# Nanobody contacts on the HPr phosphorylation-site domain

The target is the bacterial PTS HPr component phosphorylation site domain, and the binder is a nanobody, with each chain numbered straight through from its first residue.

Target sequence: MTTEKILLASVNDVKDFVSAVTTANCDIDIAADRYVIDAKSIMGIFSLDLSKPLELRINSSDANEVDAVRQKISKFIIKD

Starting binder sequence: EVQLVESGGGLVQAGGSLRLSCVASGIITDDNVLAWYRQPPGNERDWVATIWQDETSYADSVKGRFTVSRDNAKNTLYLQMNSLEPEDTATYYCWDANRRIWGQGTLVTVSS

Here is the predicted structure of the unmutated complex.
């Protein structure tokens, strides 16, 4: 399981994000506070507090698959 | 500047019903992502329900008892709360994700 820190700053960001992750074959989750939801569920994401950074969880042991997901959502990743 | 104003809260017996309203001072369309949250006394704010277009989603704790809806002509979001339990006691807030604004809240108290 690989984690990334993301920010979905607008409703349009959420729409673009879900479109990107839906093409992935692996399970992808988002953790926010005490909630864990399916990252491919647009209604699940809309139910989170989007004013805060979110934890993306890529549930794959295949590095190529993880990298493919990471590239698709790279514009949402927060770099510390 | 758009404001959200909740109303309809109050004291109700367990098993009872309440309908909350959230009136926006601006236009609401189907593309608005609108939600209800609640904050129990001394606890964190919890998600309750979300509506976008014709899609709705609910927290497990309220499924089958609460219904979110909206009337775009009135710029109003509703929460119908049935079969209320003491654990539903909280301040209820509406949220507009497009504008990133919260209402000020309406208190719901459910007595046993």

Every structure here is modelled, and every verdict on binding comes from a computed judgement of the interface, not from a measurement.

## CDR3 residue 97 and CDR2 residue 52

Trial 1 is A97M, a swap in the binder's CDR3. Scoring A97M suggests much better binding to the target, so it becomes the parent. In the starting design, Ala97 makes only marginal contact with the target's Val11. Met97 packs against Val11, Phe46 and Leu50. The likely reason is size and polarity: a long, nonpolar side chain can cover a greasy surface that alanine's single methyl group leaves mostly open.

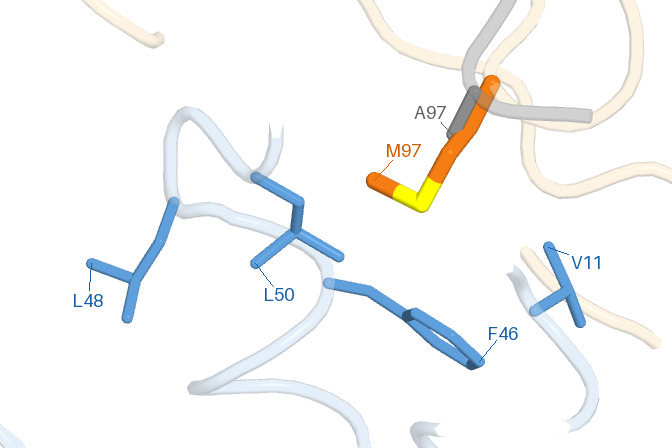
Close-up of A97M, with the old side chain in gray, the new one in orange and the target's Val11, Phe46, Leu48 and Leu50 in blue. Throughout, dashed lines are the polar contacts of just the one model drawn; the text counts only contacts that most of the models share.

Trial 2 is W52Y, in the binder's CDR2. Of note for W52Y: it is predicted to leave affinity for the target about as it is, and the parent stays. Trp52 lies against the target's Lys15, Ile42, Met43 and Phe46, whereas Tyr52 keeps only Met43 and Phe46. Tyrosine is smaller but still aromatic, which may be enough here. The two lost contacts seem to count for little in the prediction.

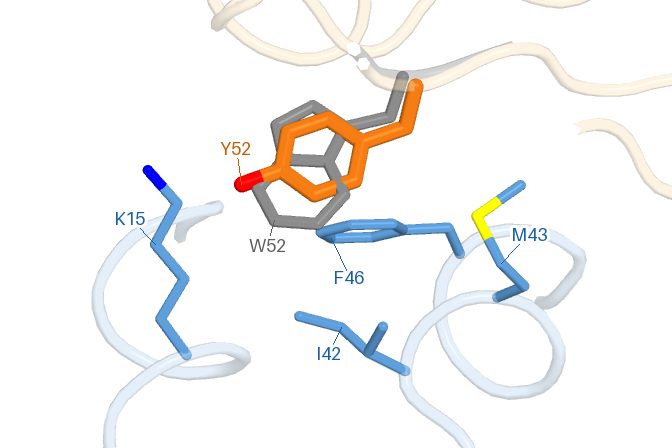
Close-up of W52Y beside the target's Lys15, Ile42, Met43 and Phe46.

## The CDR1 valine and neighboring loops

Trial 3 is V33I, in the binder's CDR1. When you put V33I into the binder, predicted affinity for the target falls sharply, and the swap is dropped. Val33 packs on the target's Val11 and Phe46. With Ile33 the model no longer settles on a reliable placement, so there are no new contacts to interpret. Isoleucine is just as nonpolar and only slightly larger, so a tight fit around this position is a reasonable inference, though not one the contacts can confirm.

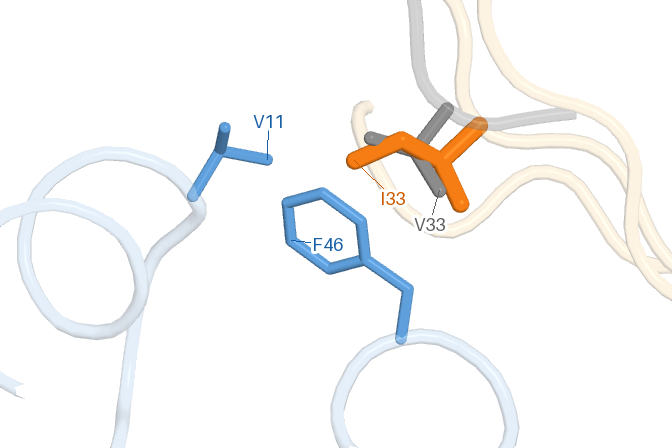
Close-up of V33I beside the target's Val11 and Phe46.

Trial 4 is W52Y + M97A, pairing the earlier CDR2 swap with a return to alanine in CDR3. Scoring W52Y + M97A suggests much poorer binding to the target, and the parent stays. Neither new residue has a dependable modelled position, so the contacts of Trp52 and Met97 have no readable replacements. Earlier comparisons help, though. W52Y alone changes little, while alanine at 97 is what the starting design had, and that design ranks far below this parent. Losing the methionine is therefore the likelier source of the drop.

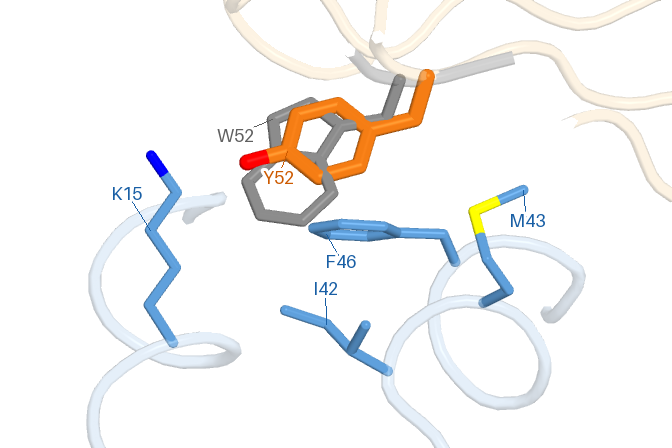
Close-up of the W52Y part of the pair, with the target's Lys15, Ile42, Met43 and Phe46.

Trial 5 is D31Q + R100G, one swap in CDR1 and one in CDR3. Of note for D31Q + R100G: together they are predicted to weaken affinity for the target greatly, so neither is kept. In the parent, the binder's Asp31 forms a salt bridge with the target's Lys15, and the side chain of Arg100 hydrogen-bonds to the backbone of the target's Ala9. Glutamine carries no charge and glycine has no side chain to offer, so both interactions are open to loss. The variant's pose is too uncertain to show what replaces them, and the pair cannot say which swap matters more.

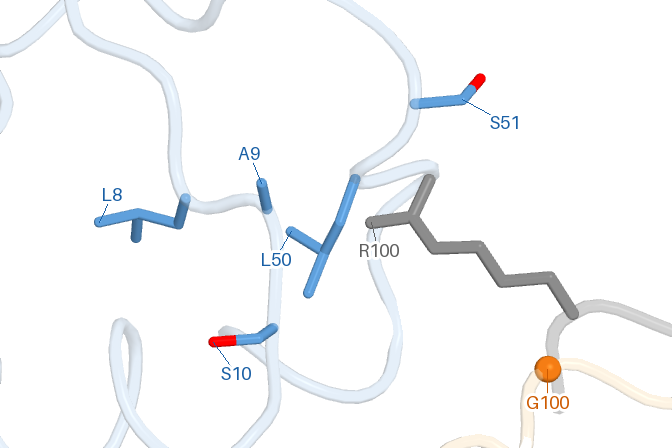
Close-up of the R100G part of the pair, with the target's Leu8, Ala9, Ser10, Leu50 and Ser51.

## CDR2 residue 57 and the CDR3 loop

Trial 6 is S57L, in the binder's CDR2. When you put S57L into the binder, predicted affinity for the target rises, and the design carrying it becomes the parent. Both Ser57 and Leu57 pack on the target's Met43, so the partner is the same and only the side chain differs. Leucine is larger and fully nonpolar, which probably suits methionine better than serine's small polar group does.

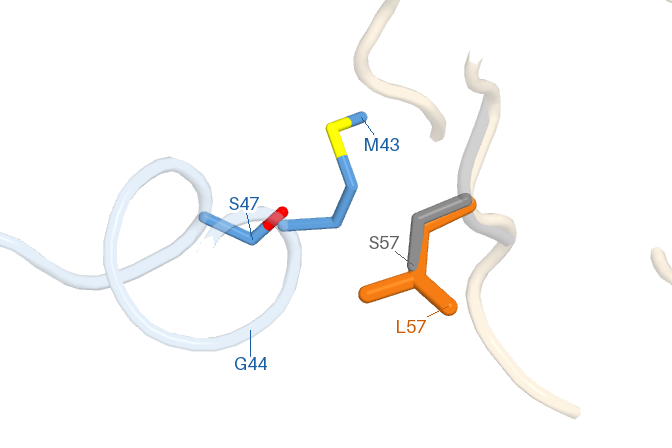
Close-up of S57L beside the target's Met43, Gly44 and Ser47.

Trial 7 is R100M, in the binder's CDR3. Scoring R100M suggests roughly unchanged binding to the target, and the parent keeps its arginine. Arg100 hydrogen-bonds through its side chain to the backbone of the target's Ala9; Met100, which cannot make that bond, has no lasting contact with the target. The prediction hardly moves, so this hydrogen bond appears to add little on its own.

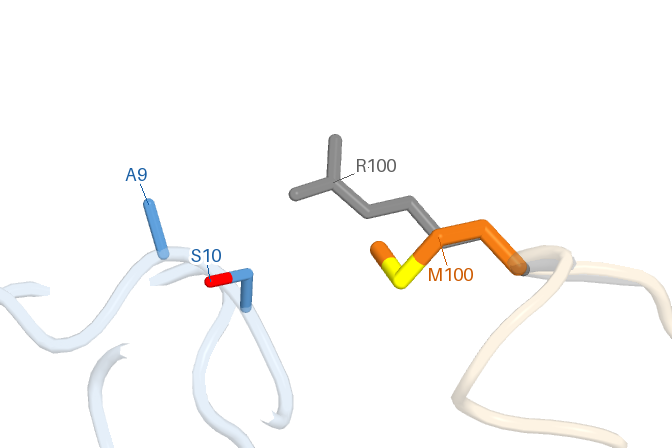
Close-up of R100M beside the target's Ala9 and Ser10.

Trial 8 is M97Q + N98R, two adjacent swaps in the binder's CDR3. Of note for M97Q + N98R: the pair is predicted to weaken affinity for the target greatly, and the parent stays. Met97 covers the target's Val11, Phe46 and Leu50, while Asn98 only grazes Val11. The variant has no trustworthy pose of its own. Polar glutamine is a poor match for that nonpolar surface, and arginine brings a charge next to it, but the trial does not separate the two effects.

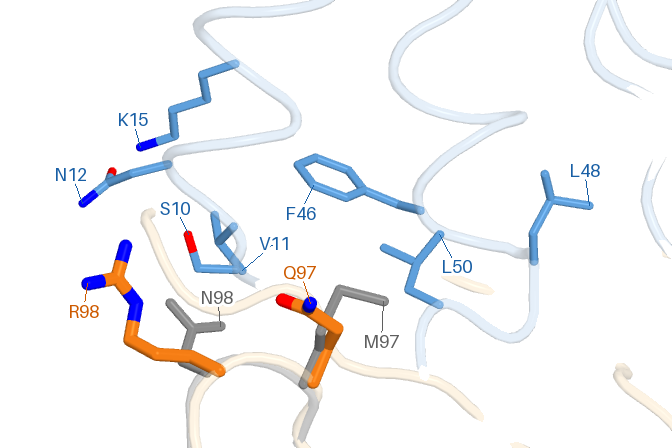
Close-up of M97Q + N98R, laid onto the earlier design's pose, with the target's Ser10, Val11, Asn12, Lys15, Phe46, Leu48 and Leu50.

Trial 9 is M97V, again in CDR3. When you put M97V into the binder, predicted affinity for the target falls by a wide margin, so the methionine remains. Met97 reaches the target's Val11, Phe46 and Leu50; Val97 packs only on Val11. Valine is nonpolar too, so the shortfall is more likely one of length than of chemical character.

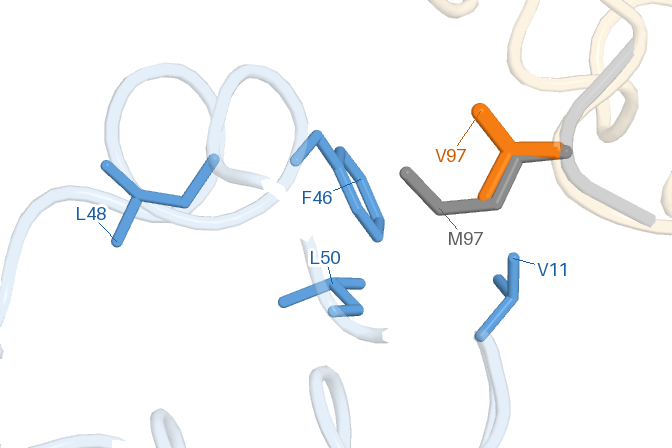
Close-up of M97V beside the target's Val11, Phe46, Leu48 and Leu50.

## CDR1 residues 33 and 31

Trial 10 is V33F, in the binder's CDR1. Scoring V33F suggests far poorer binding to the target, and the swap is not carried forward. Val33 packs on the target's Val11 and Phe46, but the model gives no firm placement for Phe33. An aromatic ring is much bulkier than valine, so crowding is a plausible cause, in line with the result for isoleucine.

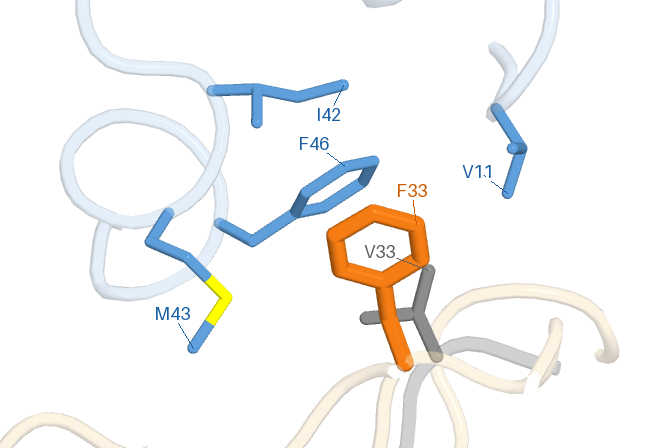
Close-up of V33F beside the target's Val11, Ile42, Met43 and Phe46.

Trial 11 is D31I, also in CDR1. Of note for D31I: it is predicted to weaken affinity for the target greatly, and Asp31 stays. The aspartate's negative charge pairs with the positive charge of the target's Lys15. Isoleucine offers that lysine neither charge nor polarity, which probably makes it a poor neighbor. The variant's pose is again too unsure to show the contact directly.

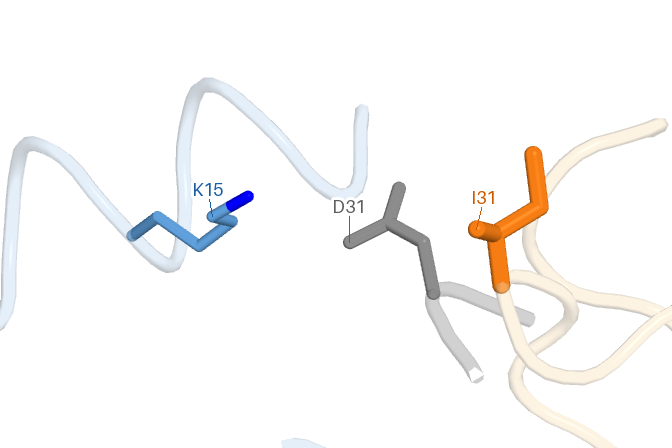
Close-up of D31I beside the target's Lys15.

Trial 12 is D31Q, at the same position. When you put D31Q into the binder, predicted affinity for the target holds at about the same level, and the parent is unchanged. The salt bridge to the target's Lys15 gives way to a fleeting contact from Gln31. Glutamine is uncharged but polar, so a polar residue may be acceptable here where isoleucine is not. This also sheds light on trial 5: D31Q alone does little harm, so that loss probably needs R100G, either by itself or in combination.

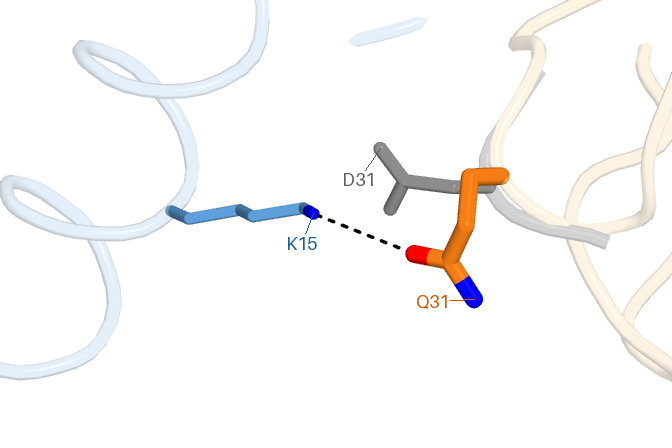
Close-up of D31Q beside the target's Lys15.

## CDR3 residue 97

Trial 13 is M97L. Scoring M97L suggests nearly unchanged binding to the target, so the parent keeps methionine. Leu97 packs on the same three target residues as Met97: Val11, Phe46 and Leu50. Both side chains are nonpolar and of similar bulk, which fits the close result.

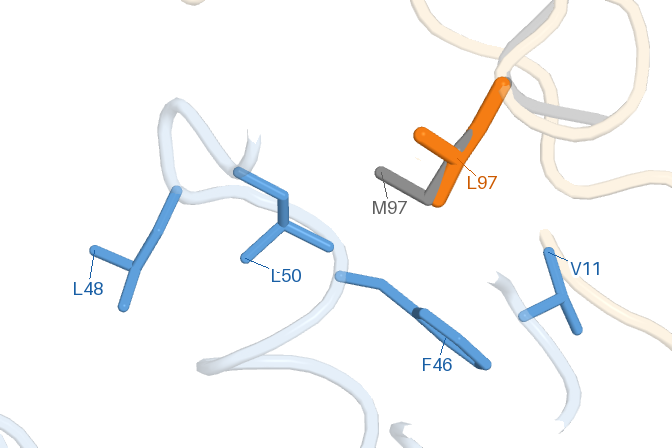
Close-up of M97L beside the target's Val11, Phe46, Leu48 and Leu50.

Trial 14 is M97N. Of note for M97N: it is predicted to weaken affinity for the target greatly, and it is set aside. Asn97 makes only faint contact with the target's Val11, Phe46 and Leu50, and the binder's Val33 stops packing on Val11. Some polar contacts appear elsewhere: Tyr37 hydrogen-bonds to the backbone of the target's Ser47, Glu44 forms a salt bridge with the target's Arg34, and the backbone of Trp47 hydrogen-bonds to the target's Tyr35. These do not make up the difference in the prediction. A short polar side chain is probably a poor substitute on this nonpolar surface.

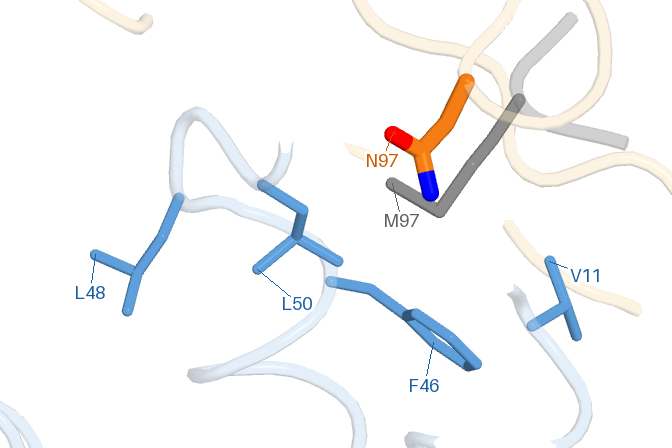
Close-up of M97N beside the target's Val11, Phe46, Leu48 and Leu50.

## Loop positions 32, 57, 98 and 100

Trial 15 is N32T + R100K, one swap in CDR1 and one in CDR3. When you put N32T + R100K into the binder, predicted affinity for the target rises, and the design with both becomes the parent. Lys100 keeps the side-chain hydrogen bond to the backbone of the target's Ala9 that Arg100 made, as well as the positive charge. Residue 32 has no lasting contact with the target, either as asparagine or as threonine. The contacts therefore do not explain the gain, and the credit cannot be divided between the two swaps.

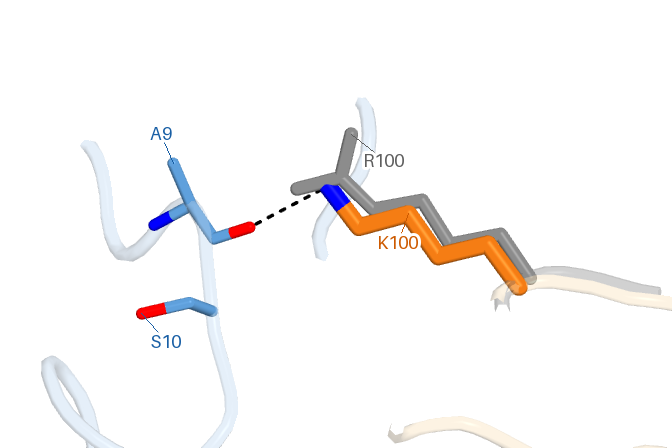
Close-up of the R100K part of the pair, with the target's Ala9 and Ser10.

Trial 16 is L57P + N98T, one swap in CDR2 and one in CDR3. Scoring L57P + N98T suggests much poorer binding to the target, so both are left out. In the parent, Leu57 packs on the target's Met43 and Asn98 on its Val11. The variant's pose is not reliable enough to follow either contact. Proline restricts the backbone, which may disturb the CDR2 loop, but the effect of N98T is not isolated.

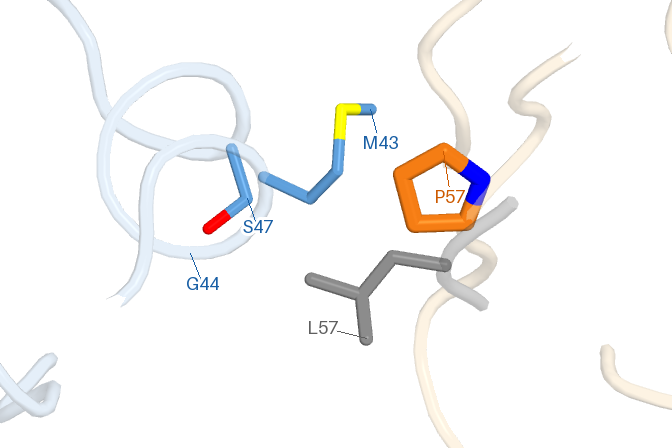
Close-up of the L57P part of the pair, with the target's Met43, Gly44 and Ser47.

## CDR1 residue 33 and CDR3 residue 97

Trial 17 is V33W, in CDR1. Of note for V33W: it is predicted to weaken affinity for the target greatly, and valine stays. The contacts of Val33 with the target's Val11 and Phe46 have no dependable counterpart for Trp33. Tryptophan is the largest side chain tried here, and, as with isoleucine and phenylalanine, excess size is the simplest inference.

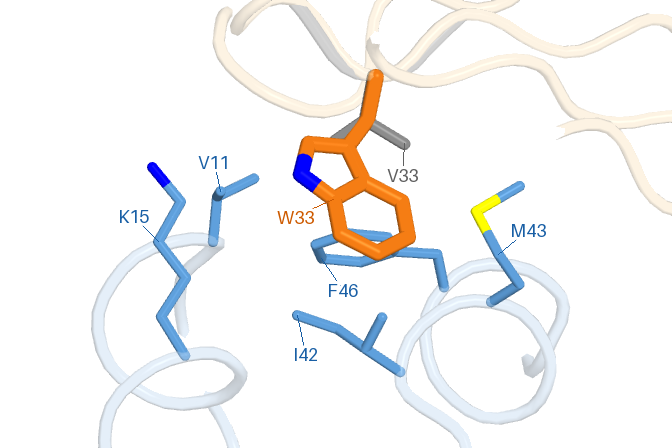
Close-up of V33W, laid onto the earlier design's pose, with the target's Val11, Lys15, Ile42, Met43 and Phe46.

Trial 18 is E55V + M97F, one swap in CDR2 and one in CDR3. When you put E55V + M97F into the binder, predicted affinity for the target falls steeply, and the parent stays. Val55 still packs on the target's Met43, as Glu55 does. Phe97 keeps the target's Val11, Phe46 and Leu50 and adds Ser10, yet the binder's Val33 no longer packs on Val11. More contact at residue 97 thus comes with less at its neighbor, though the pair leaves the blame unassigned.

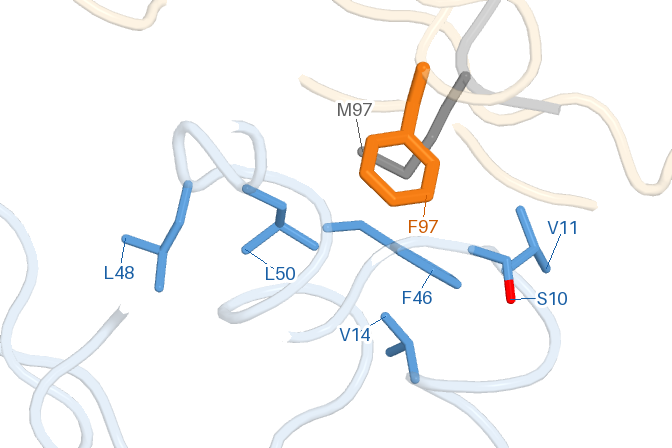
Close-up of the M97F part of the pair, with the target's Ser10, Val11, Val14, Phe46, Leu48 and Leu50.

Trial 19 is M97F by itself. Scoring M97F suggests far poorer binding to the target, and the swap is not adopted. Phe97 packs on the same target residues as Met97, namely Val11, Phe46 and Leu50, but Val33 again loses its packing on Val11. The bulky, rigid ring may crowd that neighbor. M97F alone is enough for a large predicted loss, so trial 18 does not show whether E55V helps or harms.

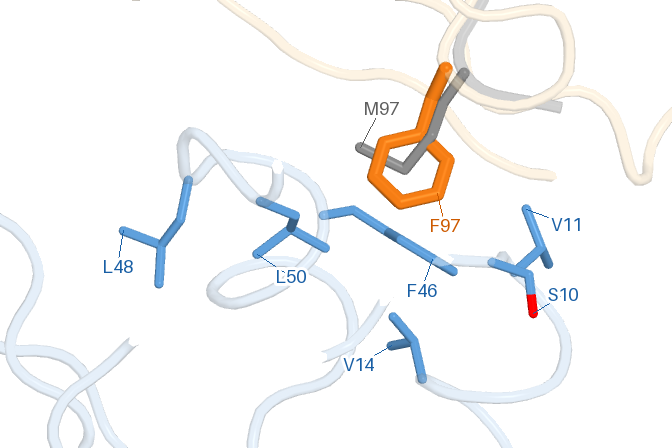
Close-up of M97F beside the target's Ser10, Val11, Val14, Phe46, Leu48 and Leu50.

## The final design

The overall best is the parent left by trial 15, which carries A97M, S57L, N32T and R100K. It is predicted to bind far better than the starting design, and its modelled interface is a confident one.

Final binder sequence: EVQLVESGGGLVQAGGSLRLSCVASGIITDDTVLAWYRQPPGNERDWVATIWQDETLYADSVKGRFTVSRDNAKNTLYLQMNSLEPEDTATYYCWDMNRKIWGQGTLVTVSS

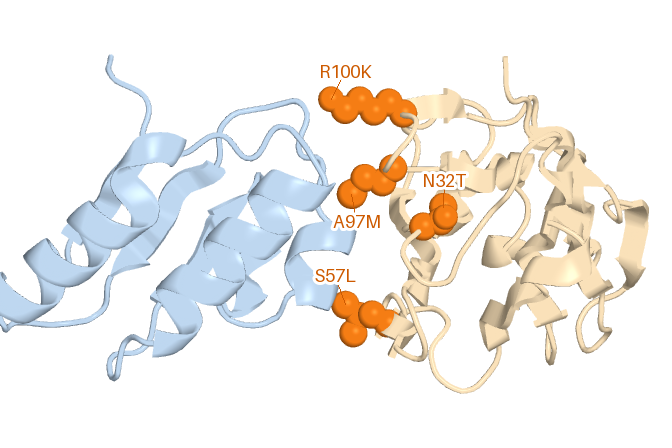
The whole final complex, with the target in pale blue, the binder in pale orange and the side chains that differ from the start as orange spheres.

## What this target wants from a binder

The predictions favor a nonpolar center. The target's Val11, Phe46 and Leu50 form a surface that calls for a flexible, medium-long nonpolar side chain at binder residue 97. Methionine and leucine do about equally well. Alanine and valine appear too short, asparagine too polar, and phenylalanine too bulky despite keeping the contacts.

Next to it, binder residue 33 is best left as valine, packed on the target's Val11 and Phe46. Isoleucine, phenylalanine and tryptophan all fare far worse, so larger side chains are best avoided there.

Around the target's Met43, the predictions favor an aromatic residue at binder position 52, either tryptophan or tyrosine, and leucine over serine at position 57. Proline at 57 was tried only alongside N98T, so its own effect remains open. Thr50 and Glu55 also pack on Met43 in the final model; Thr50 was never varied, and Glu55 was never varied alone.

At the polar edge, binder residue 31 faces the target's Lys15. Aspartate forms a salt bridge and glutamine is predicted to do about as well, but isoleucine is not, so a polar side chain is the safer choice. Asp46 pairs with the target's Arg34 in the final model and was never tested.

Residue 100 is more forgiving. Lysine and arginine both reach the backbone of the target's Ala9, yet methionine scores about the same as arginine without that bond. Glycine appears only in a pair that does far worse, and lysine's gain is shared with N32T, so neither can be judged alone.

The broader lesson is that counting contacts is not enough. For this target, the predictions favor filling the nonpolar surface with side chains that fit without displacing their neighbors, and keeping polar groups at the edge.